Substitutions in a minibinder against a gammaproteobacterial metal-binding protein

The target is a metal-binding protein from Gammaproteobacteria, or possibly one domain of it.

Target sequence: MESVHGHNVLNLVKEQESALTRDALLVAISEQFGDTARYHTCSARDLTAEELIDQFVEKGKLVEAEGSIQYKGCNCHCH

Starting binder sequence: SMSKEDKQMIKIIRILIRIIIKYLETGKPYKGMSKKRLITIGSRIAKDAAKKAKSKEAKKLVKLLKILVKLLKKQN

The predicted pose of the binder on its target:
């Protein structure tokens, strides 16, 4: 079972037509990446999906507000 | 005439229902979702979707999700 790079989850969030709640996002992540997948970033390894979301929110790559999660990413370099 | 929000709600609830049914059939986690997680997430999604669902399809799926969560709670 291989670790999934966190950019795959960021892309999943970016692809959503409407913002998802945290719970809905976790369901979507489970469906797409399957089983007991672990996640990593450049700075962290062996993460659960929930821990990955927490790190992306802490680092400002995702915004969690009013029960919904939105993609933020790098606005100055994203096209 | 379904909204984008209603379509997305339906998609997510269908996925969750499939995962719960698989758990009920096998007694084993499916897609990494434990019984405790399914009850917690299922209850919260059902409550939120019940407030927001507009189409007949979404409302039917919310009812089914609520039934499945109750079945999960009845298992020891």
């Amino acid at each position: 079972m291989e670790s999934v790079h966190g950019h795959n989850v960021l892309n999943l969030v970016k692809e959503q037509e409407s913002a998802l709640t945290r719970d809905a996002l976790l369901v979507a992540i489970s469906e797409q990446f399957g089983d007991t997948a672990r996640y990593h970033t450049c700075s962290a390894r062996d993460l659960t999906a929930e821990e990955l979301i927490d790190q992306f929110v802490e680092k400002g790559k995702l915004v969690e507000a009013e029960g919904s999660i939105q993609y933020k990413g790098c606005n100055c370099h994203c096209h | 005439s379904m909204s984008k929000e209603d379509k997305q709600m339906i998609k997510i609830i269908r996925i969750l229902i499939r995962i719960i049914i698989k758990y009920l059939e096998t007694g084993k986690p499916y897609k990494g979702m434990s019984k405790k997680r399914l009850i917690t997430i299922g209850s919260r999604i059902a409550k939120d979707a019940a407030k927001k669902a507009k189409s007949k399809e979404a409302k039917k799926l919310v009812k089914l999700l609520k039934i499945l969560v109750k079945l999960l709670k009845k298992q020891n």

All structures and outcomes here are computed predictions, untested by experiment.

The first variant puts valine in place of the binder's Ile45, which rests against target Asp23 from the second helix. This makes for a far worse predicted binder than the starting design, which remains the parent sequence. No reliable binding arrangement emerges, perhaps because valine is too short to reach the target.

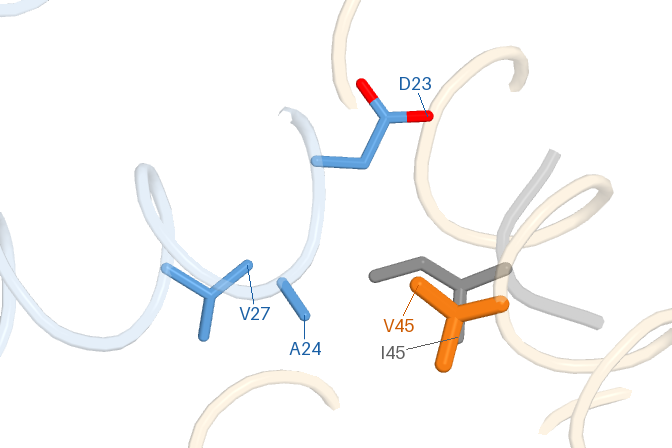
Valine in place of Ile45 near target Asp23, Ala24 and Val27, with the old side chain gray, the new one orange and target residues blue. The close-ups each come from a single predicted structure, whose polar contacts are dashed; a bond that most other predictions lack is treated as absent in the text.

Binder Lys31, in a loop, touches target Ser30 and hydrogen-bonds to it through its own backbone. Introducing glutamine is expected to lower binding sharply. Gln31 bonds instead to the backbone of target Gly34 and Asp35. The binder's Ile12 leaves target Leu20 and its Arg18 loses a salt bridge to target Glu31, suggesting a costly shift in position.

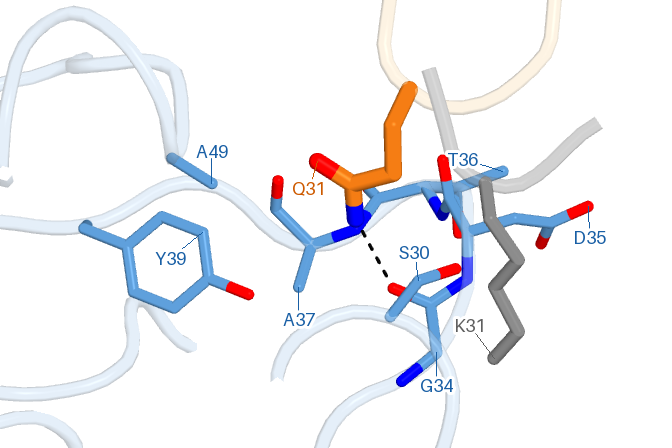
Glutamine in place of Lys31 near target Ser30, Gly34 and Asp35, with the old binder superposed on the new pose.

Lysine next replaces the binder's Ile41, which lies against target Asp23. The predicted effect on binding is strongly unfavorable, and the complex cannot be modelled with confidence. Although lysine could pair with aspartate, this position probably needs nonpolar packing.

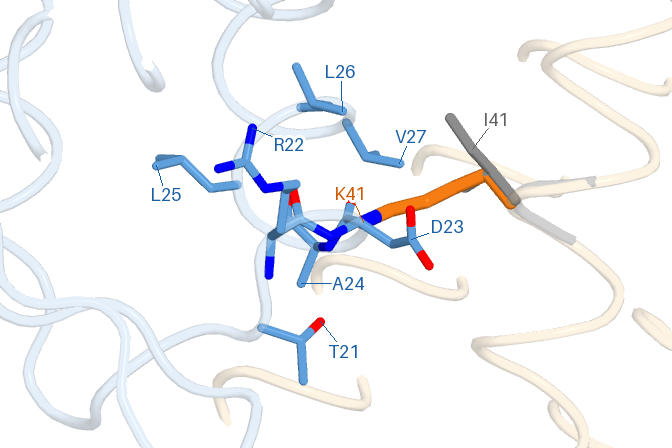
Lysine in place of Ile41 near target Asp23 and Val27, with the variant superposed on the earlier pose.

Ile12, in the binder's first helix, covers target Leu20, Ala24 and Val27. With leucine in its place, computed affinity falls steeply relative to the parent sequence. No dependable pose is found. The two residues are isomers, so this hydrophobic patch seems sensitive to where the side chain branches.

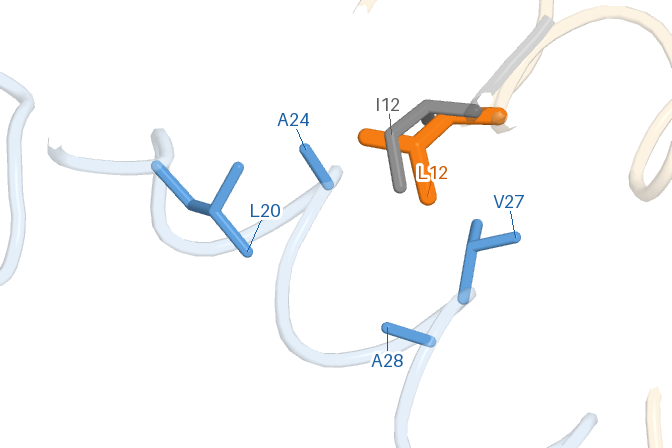
Leucine in place of Ile12 near target Leu20, Ala24 and Val27.

The binder's Ile15 contacts target Val27 and Glu31. For histidine here, the prediction is severely impaired binding. The variant has no well-defined placement, plausibly because a flat, polar ring covers valine poorly.

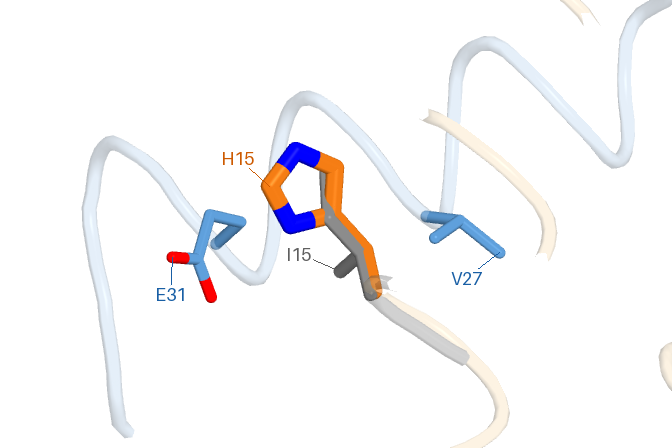
Histidine in place of Ile15 near target Val27 and Glu31, with the variant superposed on the earlier pose.

Arg37, in the binder's second helix, forms a salt bridge with target Glu50. Tryptophan in its place makes for a much worse modelled binder. The ring reaches target Leu26, but the salt bridge is gone, as is the bond from binder Gln8 to the backbone of target Ser18. Nonpolar contact apparently cannot replace the charge pair.

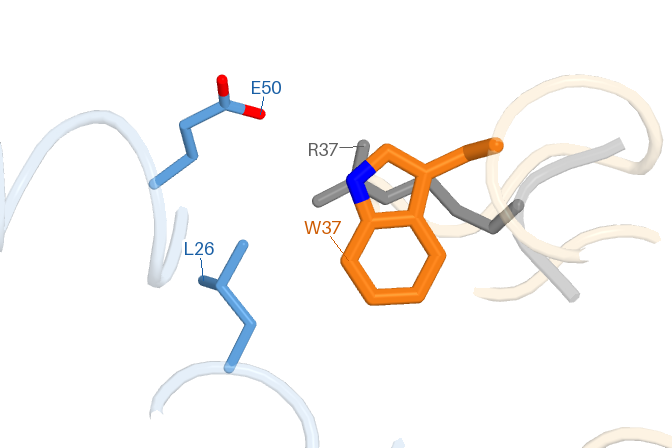
Tryptophan in place of Arg37 near target Leu26 and Glu50.

Introducing tyrosine in place of the same Arg37, the partner of target Glu50, is predicted to lower binding greatly. No convincing complex results. Tyrosine can donate a hydrogen bond but, like tryptophan, lacks the positive charge that seems to matter here.

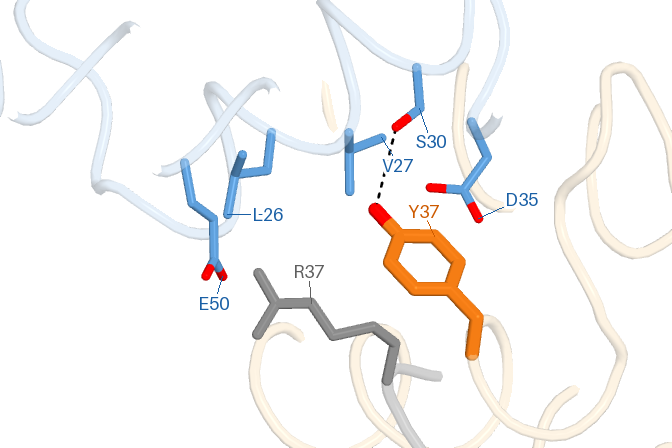
Tyrosine in place of Arg37 near target Leu26, Asp35 and Glu50.

The binder's Gln8 hydrogen-bonds to target Gln16 and the backbone of Ser18, and also touches Leu20. The computed effect of phenylalanine in its place is highly unfavorable. The pose becomes uncertain, probably because the ring cannot supply the amide's bonds to this target loop.

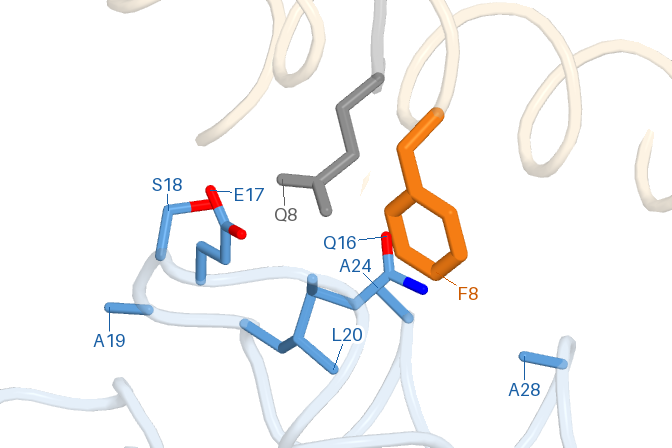
Phenylalanine in place of Gln8 near target Gln16, Ser18 and Leu20.

Glutamate now replaces binder Lys31, the neighbor of target Ser30. Predicted affinity falls, plainly but less than with glutamine. The new residue forms a salt bridge with target Arg38 and a backbone bond with Asp35, while binder Ile12 again leaves target Leu20. The new charge pair may partly offset the cost of a shifted interface.

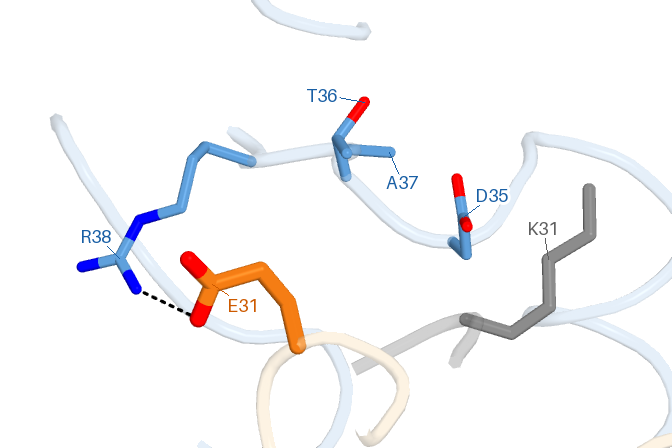
Glutamate in place of Lys31 near target Asp35, Thr36 and Arg38, with the old binder superposed on the new pose.

Met33, in the binder's loop, leans on target Ser30. Modelling tyrosine in its place gives badly impaired binding, with no trustworthy pose. A rigid ring may not fit where flexible methionine does.

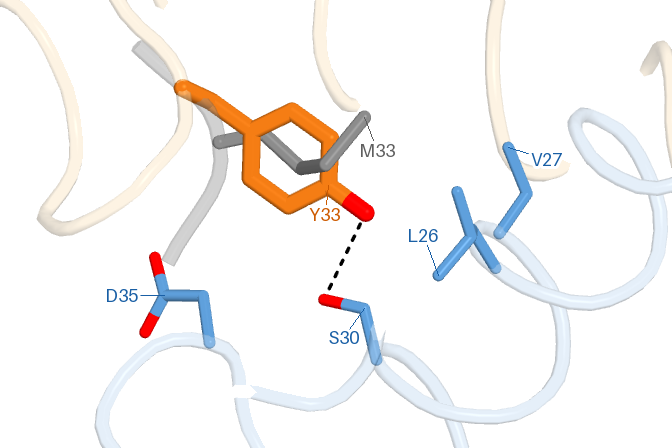
Tyrosine in place of Met33 near target Val27, Ser30 and Asp35.

Another variant puts leucine in place of the binder's Ile41, against target Asp23. This makes for a better predicted binder, and it becomes the parent sequence. Leu41 keeps the contact, while binder Lys31, Met33 and Arg37 all gain contact with target Asp35, Lys31 through a backbone bond as it stops packing against target Ser30. Leucine stays nonpolar, unlike lysine, and its shape may let the helix and loop settle more closely.

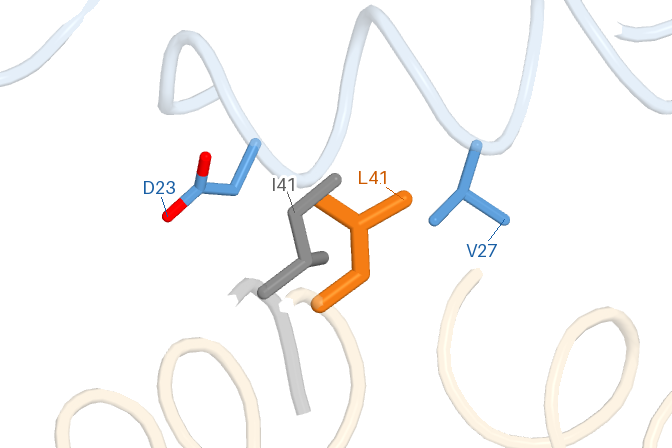
Leucine in place of Ile41 near target Asp23 and Val27.

Ile19, in the binder's first helix, has no lasting contact with the target. Introducing asparagine is expected to raise binding, and the substitution joins Leu41 in the parent sequence. Asn19 makes no lasting contact either. Binder Lys31 trades packing against target Glu31 for a salt bridge, while binder Ile12 and Met33 leave target Leu20 and Ser30, respectively. The benefit seems indirect, and the contacts do not fully explain it.

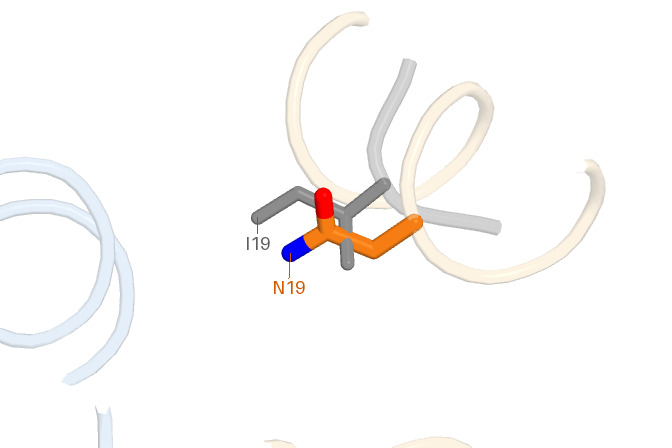
Asparagine in place of Ile19, with no target residue near enough to draw.

The binder's Arg18 forms a salt bridge with target Glu31. The predicted effect of phenylalanine in its place is essentially null, and the parent sequence keeps arginine. Phe18 has no persistent target contact. The bridge may be dispensable because binder Lys31 pairs with the same glutamate, and now packs against it too.

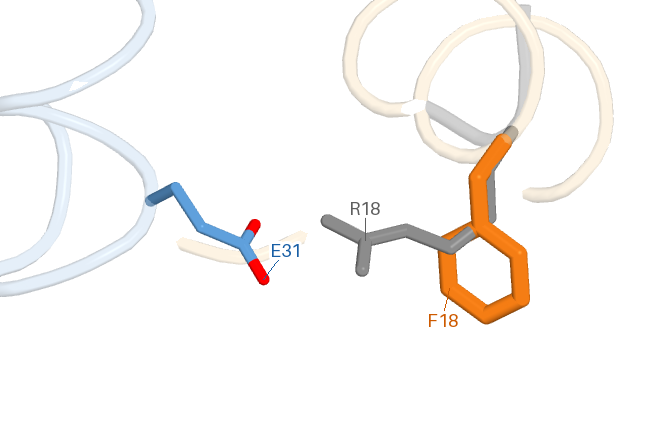
Phenylalanine in place of Arg18 near target Glu31.

Gly32, in the binder's loop, only grazes target Asp35 and Thr36. With alanine in its place, computed affinity falls far below that of the parent sequence. Ala32 makes little contact itself, but binder Lys31 loses its bonds to target Glu31 and Asp35. Binder Asn19 and Ser34 take up bonds to those residues, evidently without compensating. The loop may need a backbone shape that glycine adopts most easily.

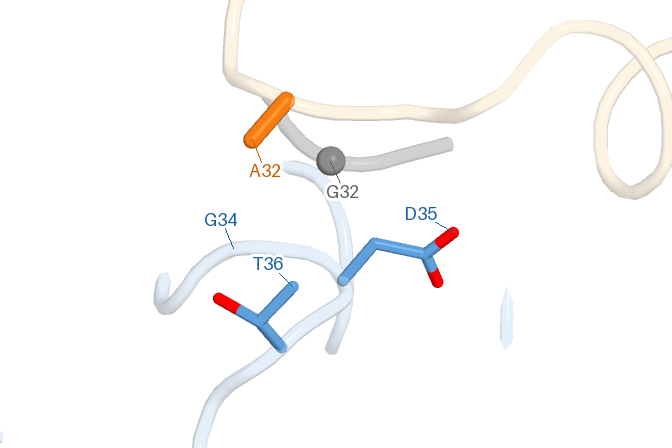
Alanine in place of Gly32 near target Gly34, Asp35 and Thr36.

For serine in place of the same glycine, at the edge of target Asp35 and Thr36, the prediction is heavily impaired binding. Ser32 only brushes target Asp35. Binder Lys31 again loses its bonds to the backbone of target Glu31 and Asp35, and binder Met33 moves from target Asp35 to Ser30. Even a small side chain, polar or not, appears to distort this loop.

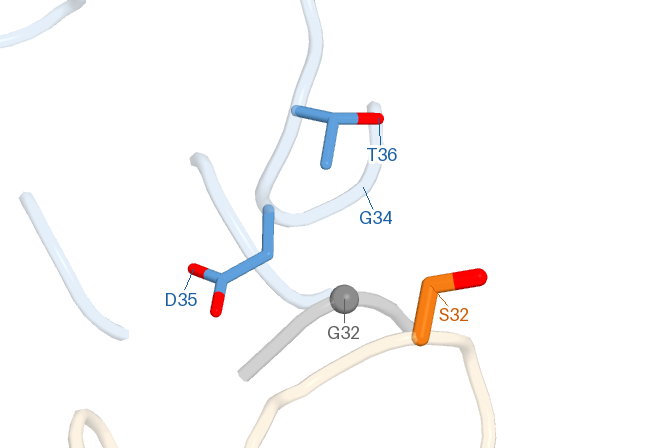
Serine in place of Gly32 near target Gly34, Asp35 and Thr36.

The binder's Arg44 lies against target Asp23 and forms a salt bridge with it. Tyrosine in its place makes for a far worse modelled binder, with no settled position on the target. The likely cause is the loss of a positive partner for an aspartate otherwise flanked by nonpolar binder residues.

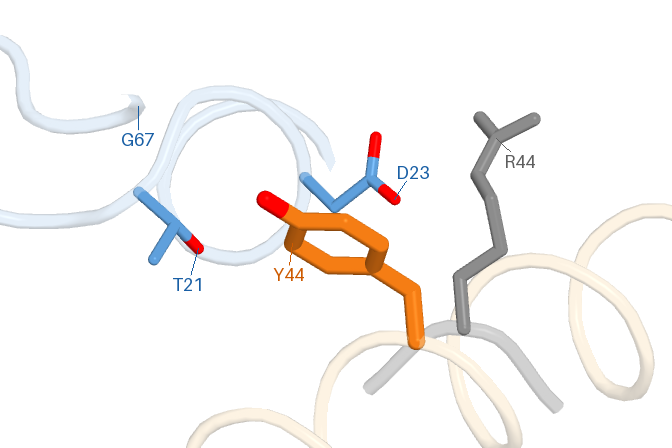
Tyrosine in place of Arg44 near target Thr21, Asp23 and Gly67.

In the current parent sequence, Arg37 forms salt bridges with both target Asp35 and Glu50. Introducing lysine is predicted to lower binding, though less drastically than the aromatic residues did earlier. Lys37 holds target Asp35 but lets go of Glu50. Its shorter side chain, ending in a compact amine, seems unable to span the carboxylates as arginine does.

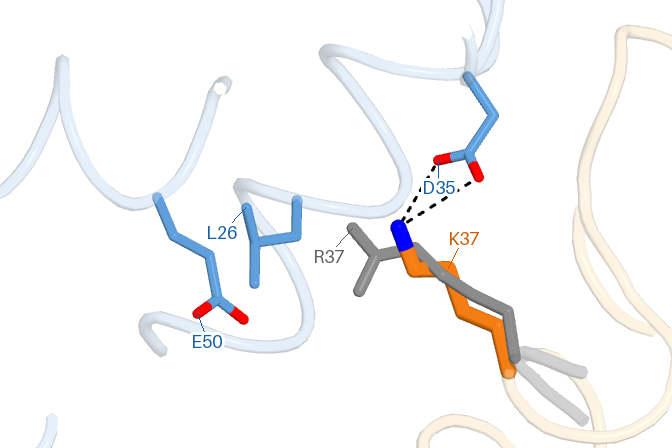
Lysine in place of Arg37 near target Leu26, Asp35 and Glu50.

Glutamate then replaces binder Arg37, between target Asp35 and Glu50. The computed effect on binding is strongly unfavorable. The salt bridges vanish and Glu37 sits close to the like-charged target Asp35, which binder Met33 no longer touches. Repulsion probably adds to the cost of losing the positive charge.

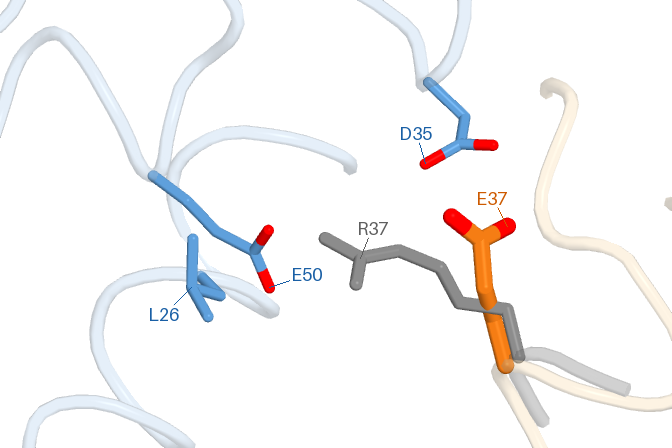
Glutamate in place of Arg37 near target Leu26, Asp35 and Glu50.

The best design carries leucine in place of Ile41 and asparagine in place of Ile19. It is predicted to bind far better than the starting design, with a confidently modelled interface.

Final binder sequence: SMSKEDKQMIKIIRILIRNIIKYLETGKPYKGMSKKRLITLGSRIAKDAAKKAKSKEAKKLVKLLKILVKLLKKQN

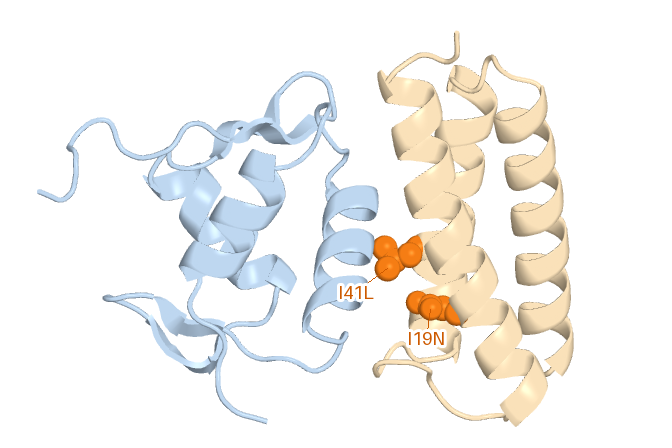
The final complex, with the target pale blue, the binder pale orange and the substituted side chains Asn19 and Leu41 as orange spheres.

The predictions favor a closely fitted aliphatic surface over target Asp23, Ala24 and Val27, supplied by binder Ile12, Ile15, Leu16, Leu41 and Ile45. Shape matters as well as hydrophobicity: leucine is preferred at binder position 41, but isoleucine at 12 and 45. Away from direct contact, asparagine is preferred to isoleucine at 19.

Around that surface, the predictions favor positive partners for the target's acids: binder Arg44 for Asp23, binder Arg37 for Asp35 and Glu50, and binder Lys31 for Glu31. With that lysine's salt bridge present, binder Arg18 appears replaceable. Binder Gln8 supplies hydrogen bonds to target Gln16 and Ser18, and the binder's loop meets target Asp35 best with glycine at 32 and methionine at 33. The changes they disfavor are aromatic rings at binder positions 8, 15, 33, 37 and 44, lysine at 41, loss of the positive charge at 31 or 37, and even a small side chain at 32.